Mutating an antibody Fv against CcmA

The target is the cell shape determination protein CcmA from an unclassified Rhodobacter.

Target sequence: MINVDDSFTVLGTNVTFEANIKSKSGISIIGTLQGDVDATEISASAGSHVQGDIKALIAELHGSVTGNIHAGLVRVFPTAVIDGDIHCASLSVLPGSVLNGKIIIKGDPKEPAFA

Starting Fv, with heavy (H:) and light (L:) chains each numbered sequentially and prefixed to distinguish their residues from the target's: VH: DVQLQESGPSLVKPSQTLSLTCSVTGDSVTRNDRSWIRKFPGNRLEYMGYVSGDGGTSYNPSLKSRISITRDTSKNQYYLDLNSVTTEDTATYYCANIPTYYWGQGTLVTVSA VL: DIVLTQSPATLSVTPGNSVSLSCRASQSVGGFLHWYQQKSHESPRLLIKYTKFRMSGIPSRFSGSGSGTDFTLSINSVETEDFGMYFCQQALTDLYTFGGGTKLEIK

Predicted structure:
């Protein structure tokens, strides 16, 4: 049983997961994910790699993402490299990051994660 | 599981360099951005700057001529150097992650002759 | 710099009553606003991230609301362990700034 209030699920270092992941809790990606992820919160560490699409309420991205991101709130940190489009209600992009794609900020055809 | 611990002198003389160490356990120092924050007497918090996972730095402009934040990945530590201190630099110094989910205990540094 | 103005500076309350703490930003910070608690002789503790997301282990009597420039931390039925300083922080930019704090004290 995962306690959503108390923990993240961790995809560890030096590990490649080839799977689509869906979680009601947070996911911390330290290694490599080859597949889509759908979670309440996603934290991708510096040096992590996501090869697939991300769906979340909150996405905190320090690593690389190859794929599209749909989230309520996206924060792109200095070490991040995003190859794909970002769809979100709120976006913060910090200096040093690389974004190679379209940024689409809109009122949600589906509800934004928060106002 | 992630813990941050400040260490260094509690007393520094004016015009000297304040040097502090943050020891990181439970996480690699390079995995996230690593920051320093200080709290002055009177409860004002000031963000000082960070070193990112790839070694880049960003500093509060008010400190830019005096501050250096560095890291040692083999020791899993990062550091604050603040040059040419005055009594106005007396504060409690914290190391913290960015986002600031984890804070160290804080260490009081008094700048006094 | 994005300036955060917290009000009131001091809030005296009898335990069991509810309070609201205000944080106003000099420009829109979107949803990138965090709330911290600092009790005497302790480090700051993140209570609420991104306006309304309560950190794990934080009691449900704490809630956050607002958007853009106008944010509120609410404490329903204040308990004695809640007394201390409360700070807001904007996280929109990497020049992070804090509000001046609200001291919550026993009446």
């Amino acid at each position: 049983m995962i306690n959503v209030d108390d923990s993240f699920t961790v995809l560890g270092t030096n590990v490649t997961f080839e799977a689509n992941i869906k979680s009601k809790s947070g996911i911390s990606i330290i290694g490599t994910l080859q597949g889509d992820v759908d979670a309440t919160e996603i934290s991708a560490s510096a040096g992590s790699h996501v090869q697939g699409d991300i769906k979340a309420l909150i996405a905190e991205l320090h690593g690389s993402v190859t794929g599209n991101i749909h989230a309520g709130l996206v924060r792109v940190f200095p070490t991040a490299v995003i190859d794909g489009d970002i769809h979100c209600a709120s976006l913060s992009v910090l200096p040093g990051s690389v974004l190679n794609g379209k940024i689409i900020i809109k009122g949600d055809p589906k509800e934004p994660a928060f106002a | 599981d992630v813990q941050l611990q400040e260490s260094g002198p509690s007393l520094v003389k004016p015009s000297q360099t304040l040097s502090l160490t943050c020891s990181v356990t439970g996480d690699s120092v390079t995995r996230n951005d690593r920051s320093w924050i200080r709290k002055f007497p009177g409860n004002r918090l000031e963000y000082m700057g960070y070193v990112s996972g790839d070694g880049g730095t960003s500093y509060n402009p008010s400190l830019k001529s005096r501050i250096s934040i560095t890291r040692d990945t083999s020791k899993n530590q990062y550091y604050l150097d603040l040059n040419s201190v005055t009594t106005e630099d007396t504060a409690t110094y914290y190391c913290a992650n960015i986002p600031t989910y984890y804070w160290g205990q804080g260490t009081l540094v008094t700048v006094s002759a | 710099d994005i300036v955060l103005t917290q009000s009131p500076a001091t809030l005296s309350v009898t335990p069991g009553n509810s309070v609201s703490l205000s944080c106003r930003a000099s420009q829109s910070v979107g949803g990138f606003l965090h709330w911290y608690q600092q009790k005497s002789h302790e480090s700051p503790r993140l209570l609420i991230k991104y306006t309304k997301f309560r950190m794990s282990g934080i009691p449900s009597r704490f809630s956050g609301s607002g958007s853009g420039t106008d944010f509120t931390l609410s404490i329903n039925s204040v308990e004695t362990e809640d007394f201390g300083m409360y700070f807001c922080q904007q996280a929109l930019t990497d020049l992070y700034t804090f509000g001046g704090g609200t001291k919550l004290e026993i009446k």

Every structure and binding outcome here comes from computation rather than experiment.

Would you expect L:L92Y to help this binder engage the target? No, predicted engagement seems unaffected. This CDR-L3 position hydrogen bonds to S92 through its backbone, which tyrosine does just as leucine did. The starting design remains the running best.

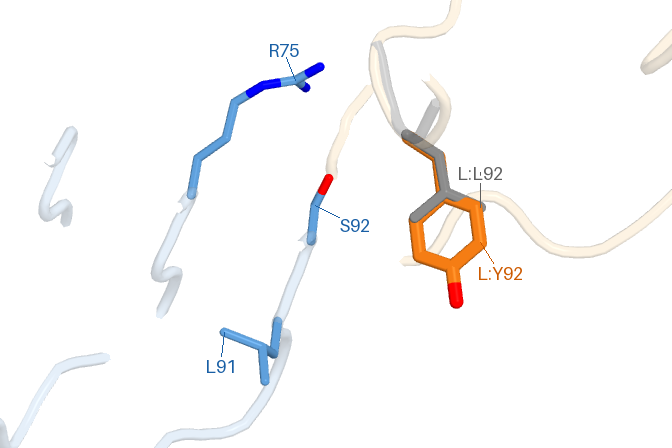
L:L92Y near R75, L91 and S92, with the old side chain gray, the new one orange and target residues blue. In every panel, a dashed line is a polar contact in that particular model; the text counts only contacts that most of the models share.

Does L:F32L compromise binding? Yes, predicted binding falls sharply. In CDR-L1, the phenylalanine lies across L73, R75 and S90 to S92, while leucine reaches only L73. The backbone bond from L:L92 to S92 also disappears, so the cost may include disturbed neighbors.

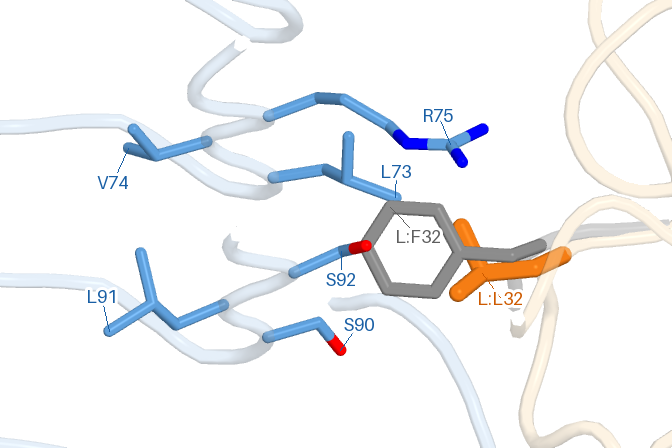
L:F32L beside L73, R75 and S90 to S92.

Which way does affinity move with L:Y50V and L:D94L together? Steeply downward, in the prediction. Beforehand, L:Y50 in CDR-L2 rests against I58 and L73 and hydrogen bonds to E60, and L:D94 in CDR-L3 touches P95. The mutant cannot be placed reliably on the target, so its contacts are unknown and neither mutation can be singled out.

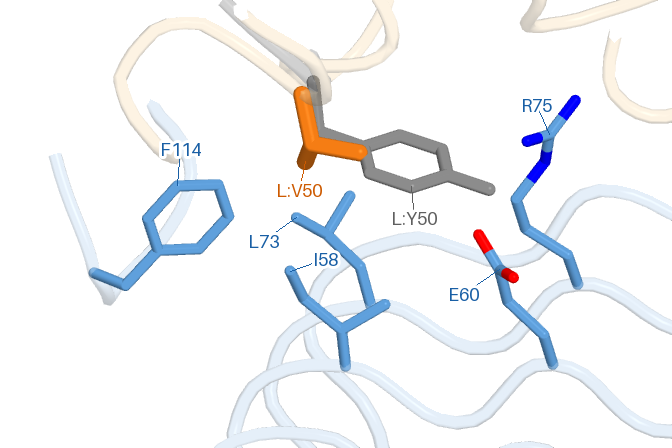
L:Y50V with I58, E60, L73 and R75.

What do H:D33L and L:Y96F do to affinity? They are predicted to raise it. In CDR-H1, aspartate touches only P78, while leucine meets both F77 and P78, a plausible fit for a nonpolar patch. In CDR-L3, phenylalanine gives up the tyrosine's hydrogen bond to R75 and only grazes R75 and L94. The credit belongs to the pair, and both enter the running best.

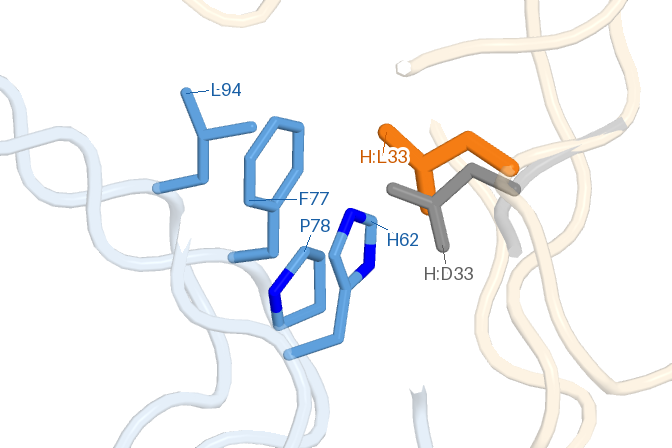
H:D33L among H62, F77, P78 and L94.

Does the L:T93K variant bind better or worse than the running best? Neither, it is predicted to be about the same. This CDR-L3 threonine only brushes R75 and L94, and lysine finds no lasting partner, so little is lost or gained.

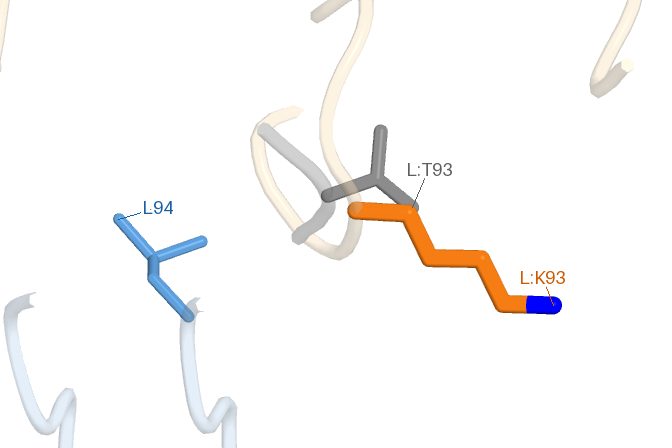
L:T93K near L94.

With H:L33F and L:K52S, is binding tightened or loosened? Greatly loosened, by the look of the prediction. Phenylalanine keeps F77 and P78 and adds H62, but H:Y50 loses contact with P78, perhaps through crowding. In CDR-L2, the change to serine trades P112 for K110. Either mutation could be responsible, and neither is kept.

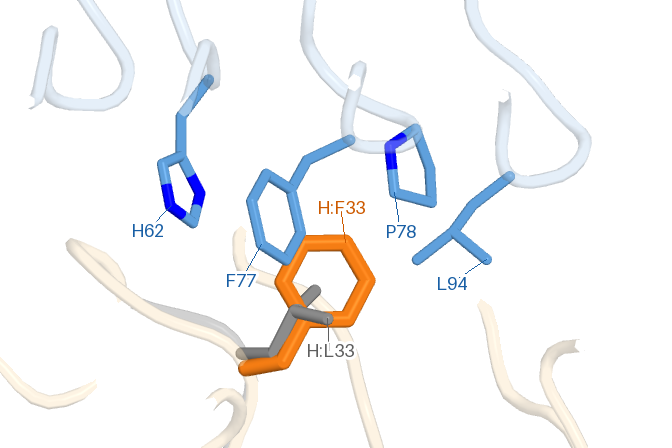
H:L33F among H62, F77, P78 and L94.

Should H:I98R help the binder engage? No, computed engagement hardly changes. The CDR-H3 isoleucine skims H62 and F77, whereas arginine forms a salt bridge with E60. The cost of pulling water away from both charges may cancel their attraction.

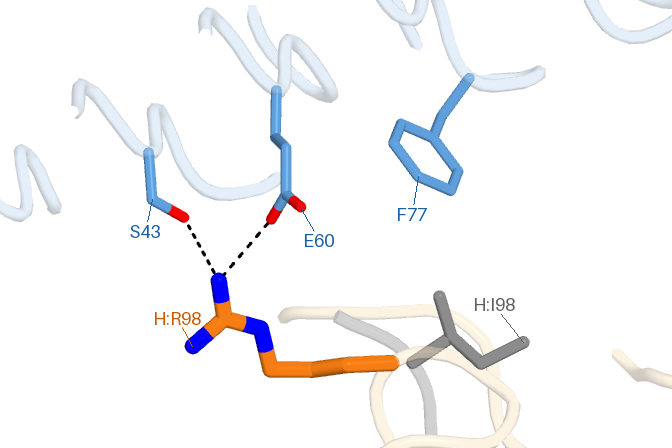
H:I98R with S43, E60 and F77.

Is binding compromised by H:I98N? It isn't; the prediction is that it strengthens. Asparagine replaces the isoleucine's glancing contacts with a hydrogen bond to H62, suggesting that a short polar side chain suits the spot beside this histidine. H:I98N joins the running best.

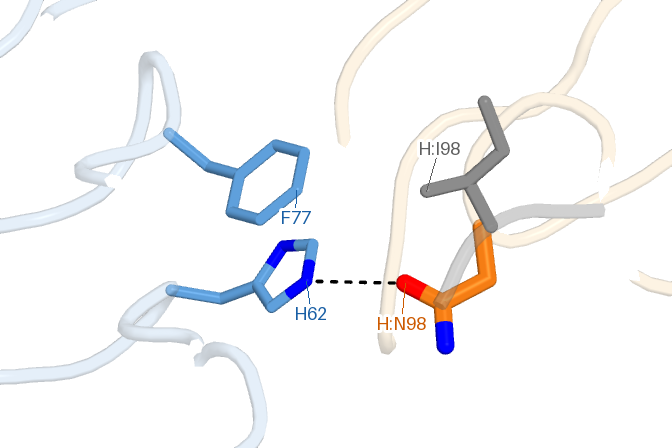
H:I98N beside H62 and F77.

Where does affinity go with H:S52A and L:F53Y? Nowhere; it is predicted to stay put. In CDR-H2, alanine grazes P78 and T79 just as serine does. In CDR-L2, tyrosine keeps the phenylalanine's contact with I58 but lets go of F114.

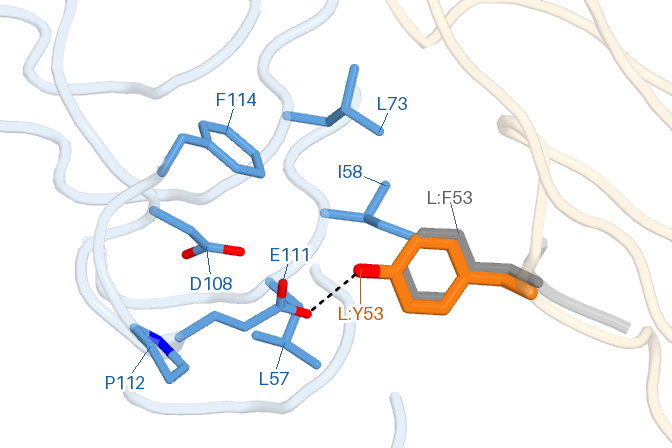
L:F53Y with L57, I58, L73 and F114.

What does L:F53Y do to affinity by itself? It leaves predicted affinity alone. Again the ring holds I58 and loses F114, while L:Y50 picks up a hydrogen bond to R75. The F114 contact looks dispensable.

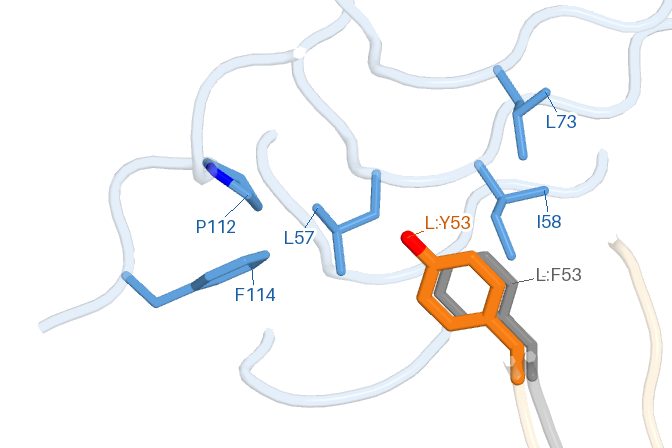
L:F53Y near L57, I58, P112 and F114.

Would an L:F32P variant bind better or worse than the running best? About the same, according to the prediction. Proline abandons the ring's broad footprint and only skims R75 and S92, and CDR-L3 loses its hold on S92 and P95. New contacts, including a salt bridge from L:K49 to E60, may compensate, but they do not clearly explain why proline is tolerated when leucine was not.

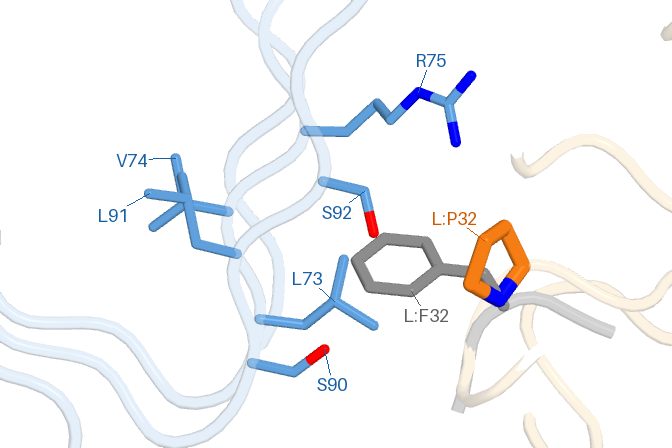
L:F32P beside L73, R75 and S90 to S92.

Does H:S52A alone tighten or loosen binding? Seemingly neither, in the model. Both side chains sit at the fringe of P78 and T79, so the serine hydroxyl appears to contribute little.

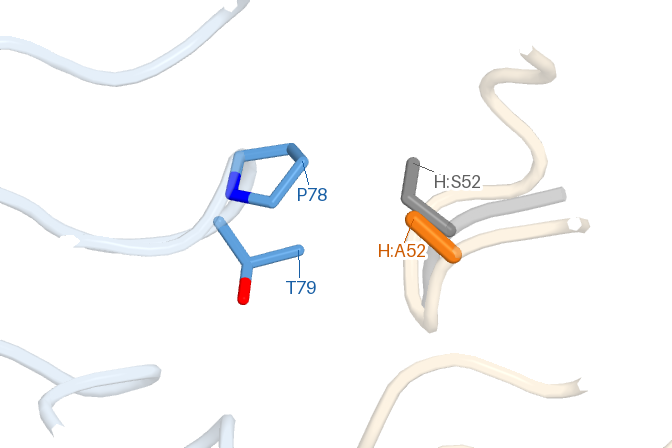
H:S52A next to P78 and T79.

Would you expect L:Y50Q with L:F96E to help engagement? No, the pair is predicted to hinder it. Glutamine still touches I58 and L73 but loses the tyrosine's contacts with E60 and R75. Glutamate turns a faint contact with R75 into a salt bridge, while L:F32 slips off that arginine. Losing the ring at L:50 is a plausible cause, though the mutations are not separated, and both are dropped.

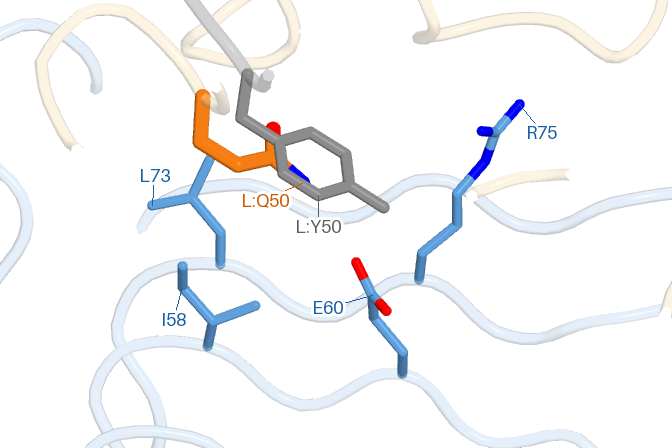
L:Y50Q with I58, E60, L73 and R75.

Does L:F32Q compromise binding? No, predicted binding is intact. Glutamine hydrogen bonds to S90 and leans on S92, so polar contact may stand in for the ring's packing. The backbone of L:A91 switches from R75 to S92, and H:N98 loses its bond to H62, with no net cost.

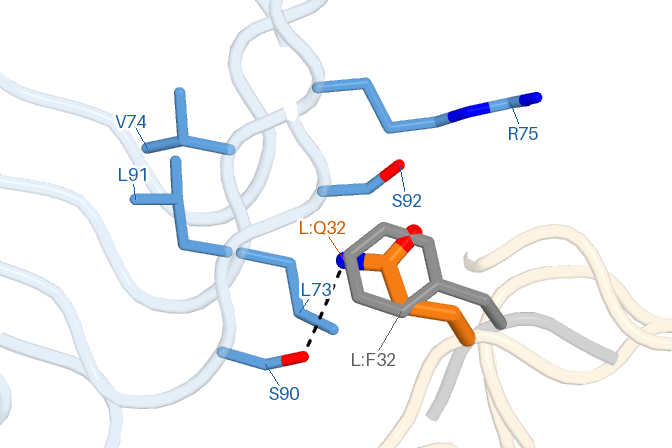
L:F32Q beside R75, S90 and S92.

In which direction does L:K52L move affinity? Upward, the prediction says. Lysine hardly reaches P112, but with leucine this CDR-L2 position forms a backbone-to-backbone hydrogen bond with I2. Framework residue L:I48 also meets M1, L:F53 gains L57, and L:Y50 bonds to R75. Since the new bond at L:52 uses no side chain atoms, leucine probably acts indirectly, letting the target's N-terminus settle alongside. The running best takes on L:K52L.

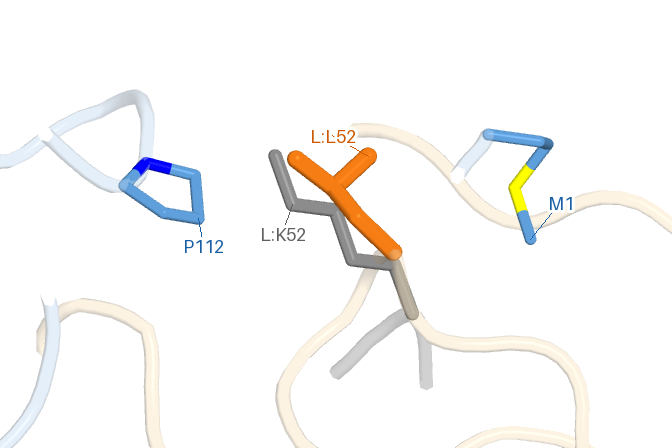
L:K52L with M1 and P112.

And what does L:Y50F do to affinity? Predicted affinity is essentially unchanged. Phenylalanine loses the hydrogen bonds to E60 and R75 but still lies against both, as well as I58 and L73, and H:Y101 gains a bond to R75. The ring seems to matter more than its hydroxyl.

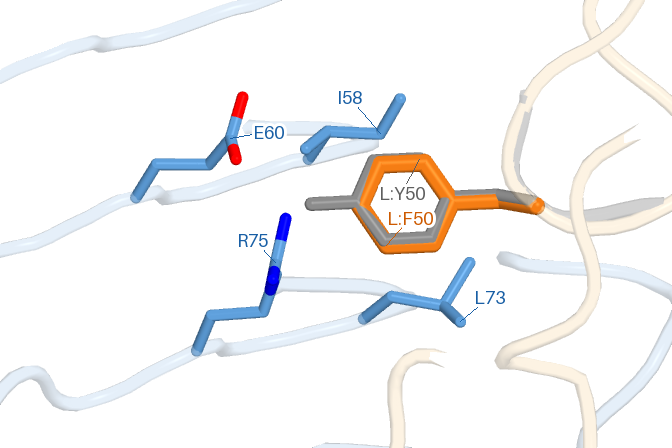
L:Y50F with I58, E60, L73 and R75.

Is H:L33M a better or worse binder than the running best? Worse; predicted binding drops. Methionine keeps F77 and P78 and extends to H62 and L94, so lost contacts are not the explanation. Compact leucine may simply fit better than a longer, more flexible side chain, and it stays.

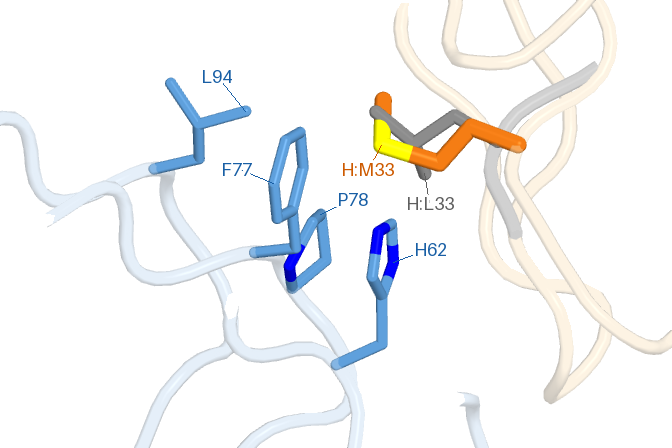
H:L33M among H62, F77, P78 and L94.

With L:K49V, is binding tightened or loosened? Loosened a great deal, as modelled. This framework lysine forms a salt bridge with E41, which valine cannot replace. Valine touches I2 instead, and the N-terminus rearranges, breaking the bond from L:L52 to I2 and the contact between L:I48 and M1. Both the lost charge pair and that shift probably contribute.

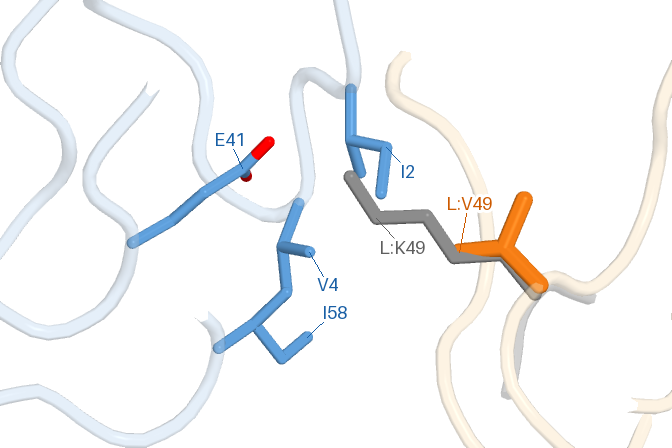
L:K49V with I2, V4, E41 and I58.

The best design overall carries H:D33L, H:I98N, L:K52L and L:Y96F. It is predicted to bind far better than the start, with a confidently modelled interface.

Final sequence: VH: DVQLQESGPSLVKPSQTLSLTCSVTGDSVTRNLRSWIRKFPGNRLEYMGYVSGDGGTSYNPSLKSRISITRDTSKNQYYLDLNSVTTEDTATYYCANNPTYYWGQGTLVTVSA VL: DIVLTQSPATLSVTPGNSVSLSCRASQSVGGFLHWYQQKSHESPRLLIKYTLFRMSGIPSRFSGSGSGTDFTLSINSVETEDFGMYFCQQALTDLFTFGGGTKLEIK

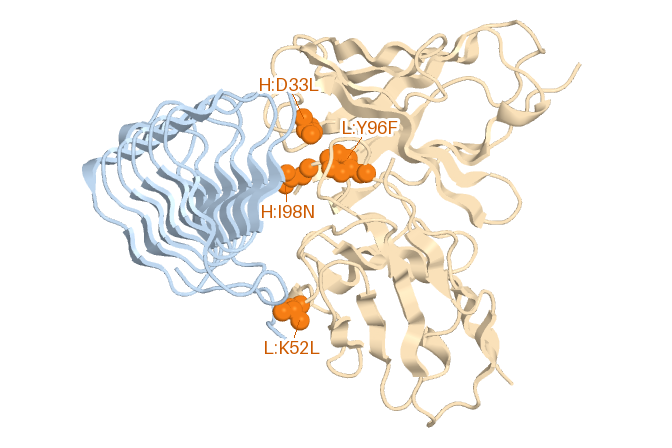
The final complex, with the target pale blue, the binder pale orange and mutated side chains as orange spheres.

On the target's strands, the predictions favor a positive charge at L:49 facing E41 and an aromatic ring, tyrosine or phenylalanine, at L:50 over I58, E60, L73 and R75. H:Y101 adds a hydrogen bond to E60, and the CDR-L3 backbone bonds to R75 and S92. Phenylalanine at L:32 covers this surface broadly, although glutamine and proline do about as well.

On the loops, they favor leucine at H:33 against F77 and P78, introduced together with phenylalanine at L:96. Asparagine is preferred at H:98, though its bond to H62 does not persist in the final model. Leucine at L:52 accompanies an extended contact with the N-terminus, where L:L52 and L:R54 pair with the backbone of I2 and V4.

The predictions argue against valine at L:49, leucine at L:32 and methionine at H:33. Phenylalanine at H:33 and the loss of the L:50 ring are also suspect, though seen only in double mutants. Extra contacts are no guarantee either: neither design that put a new charged side chain into a salt bridge with E60 or R75 improved predicted binding.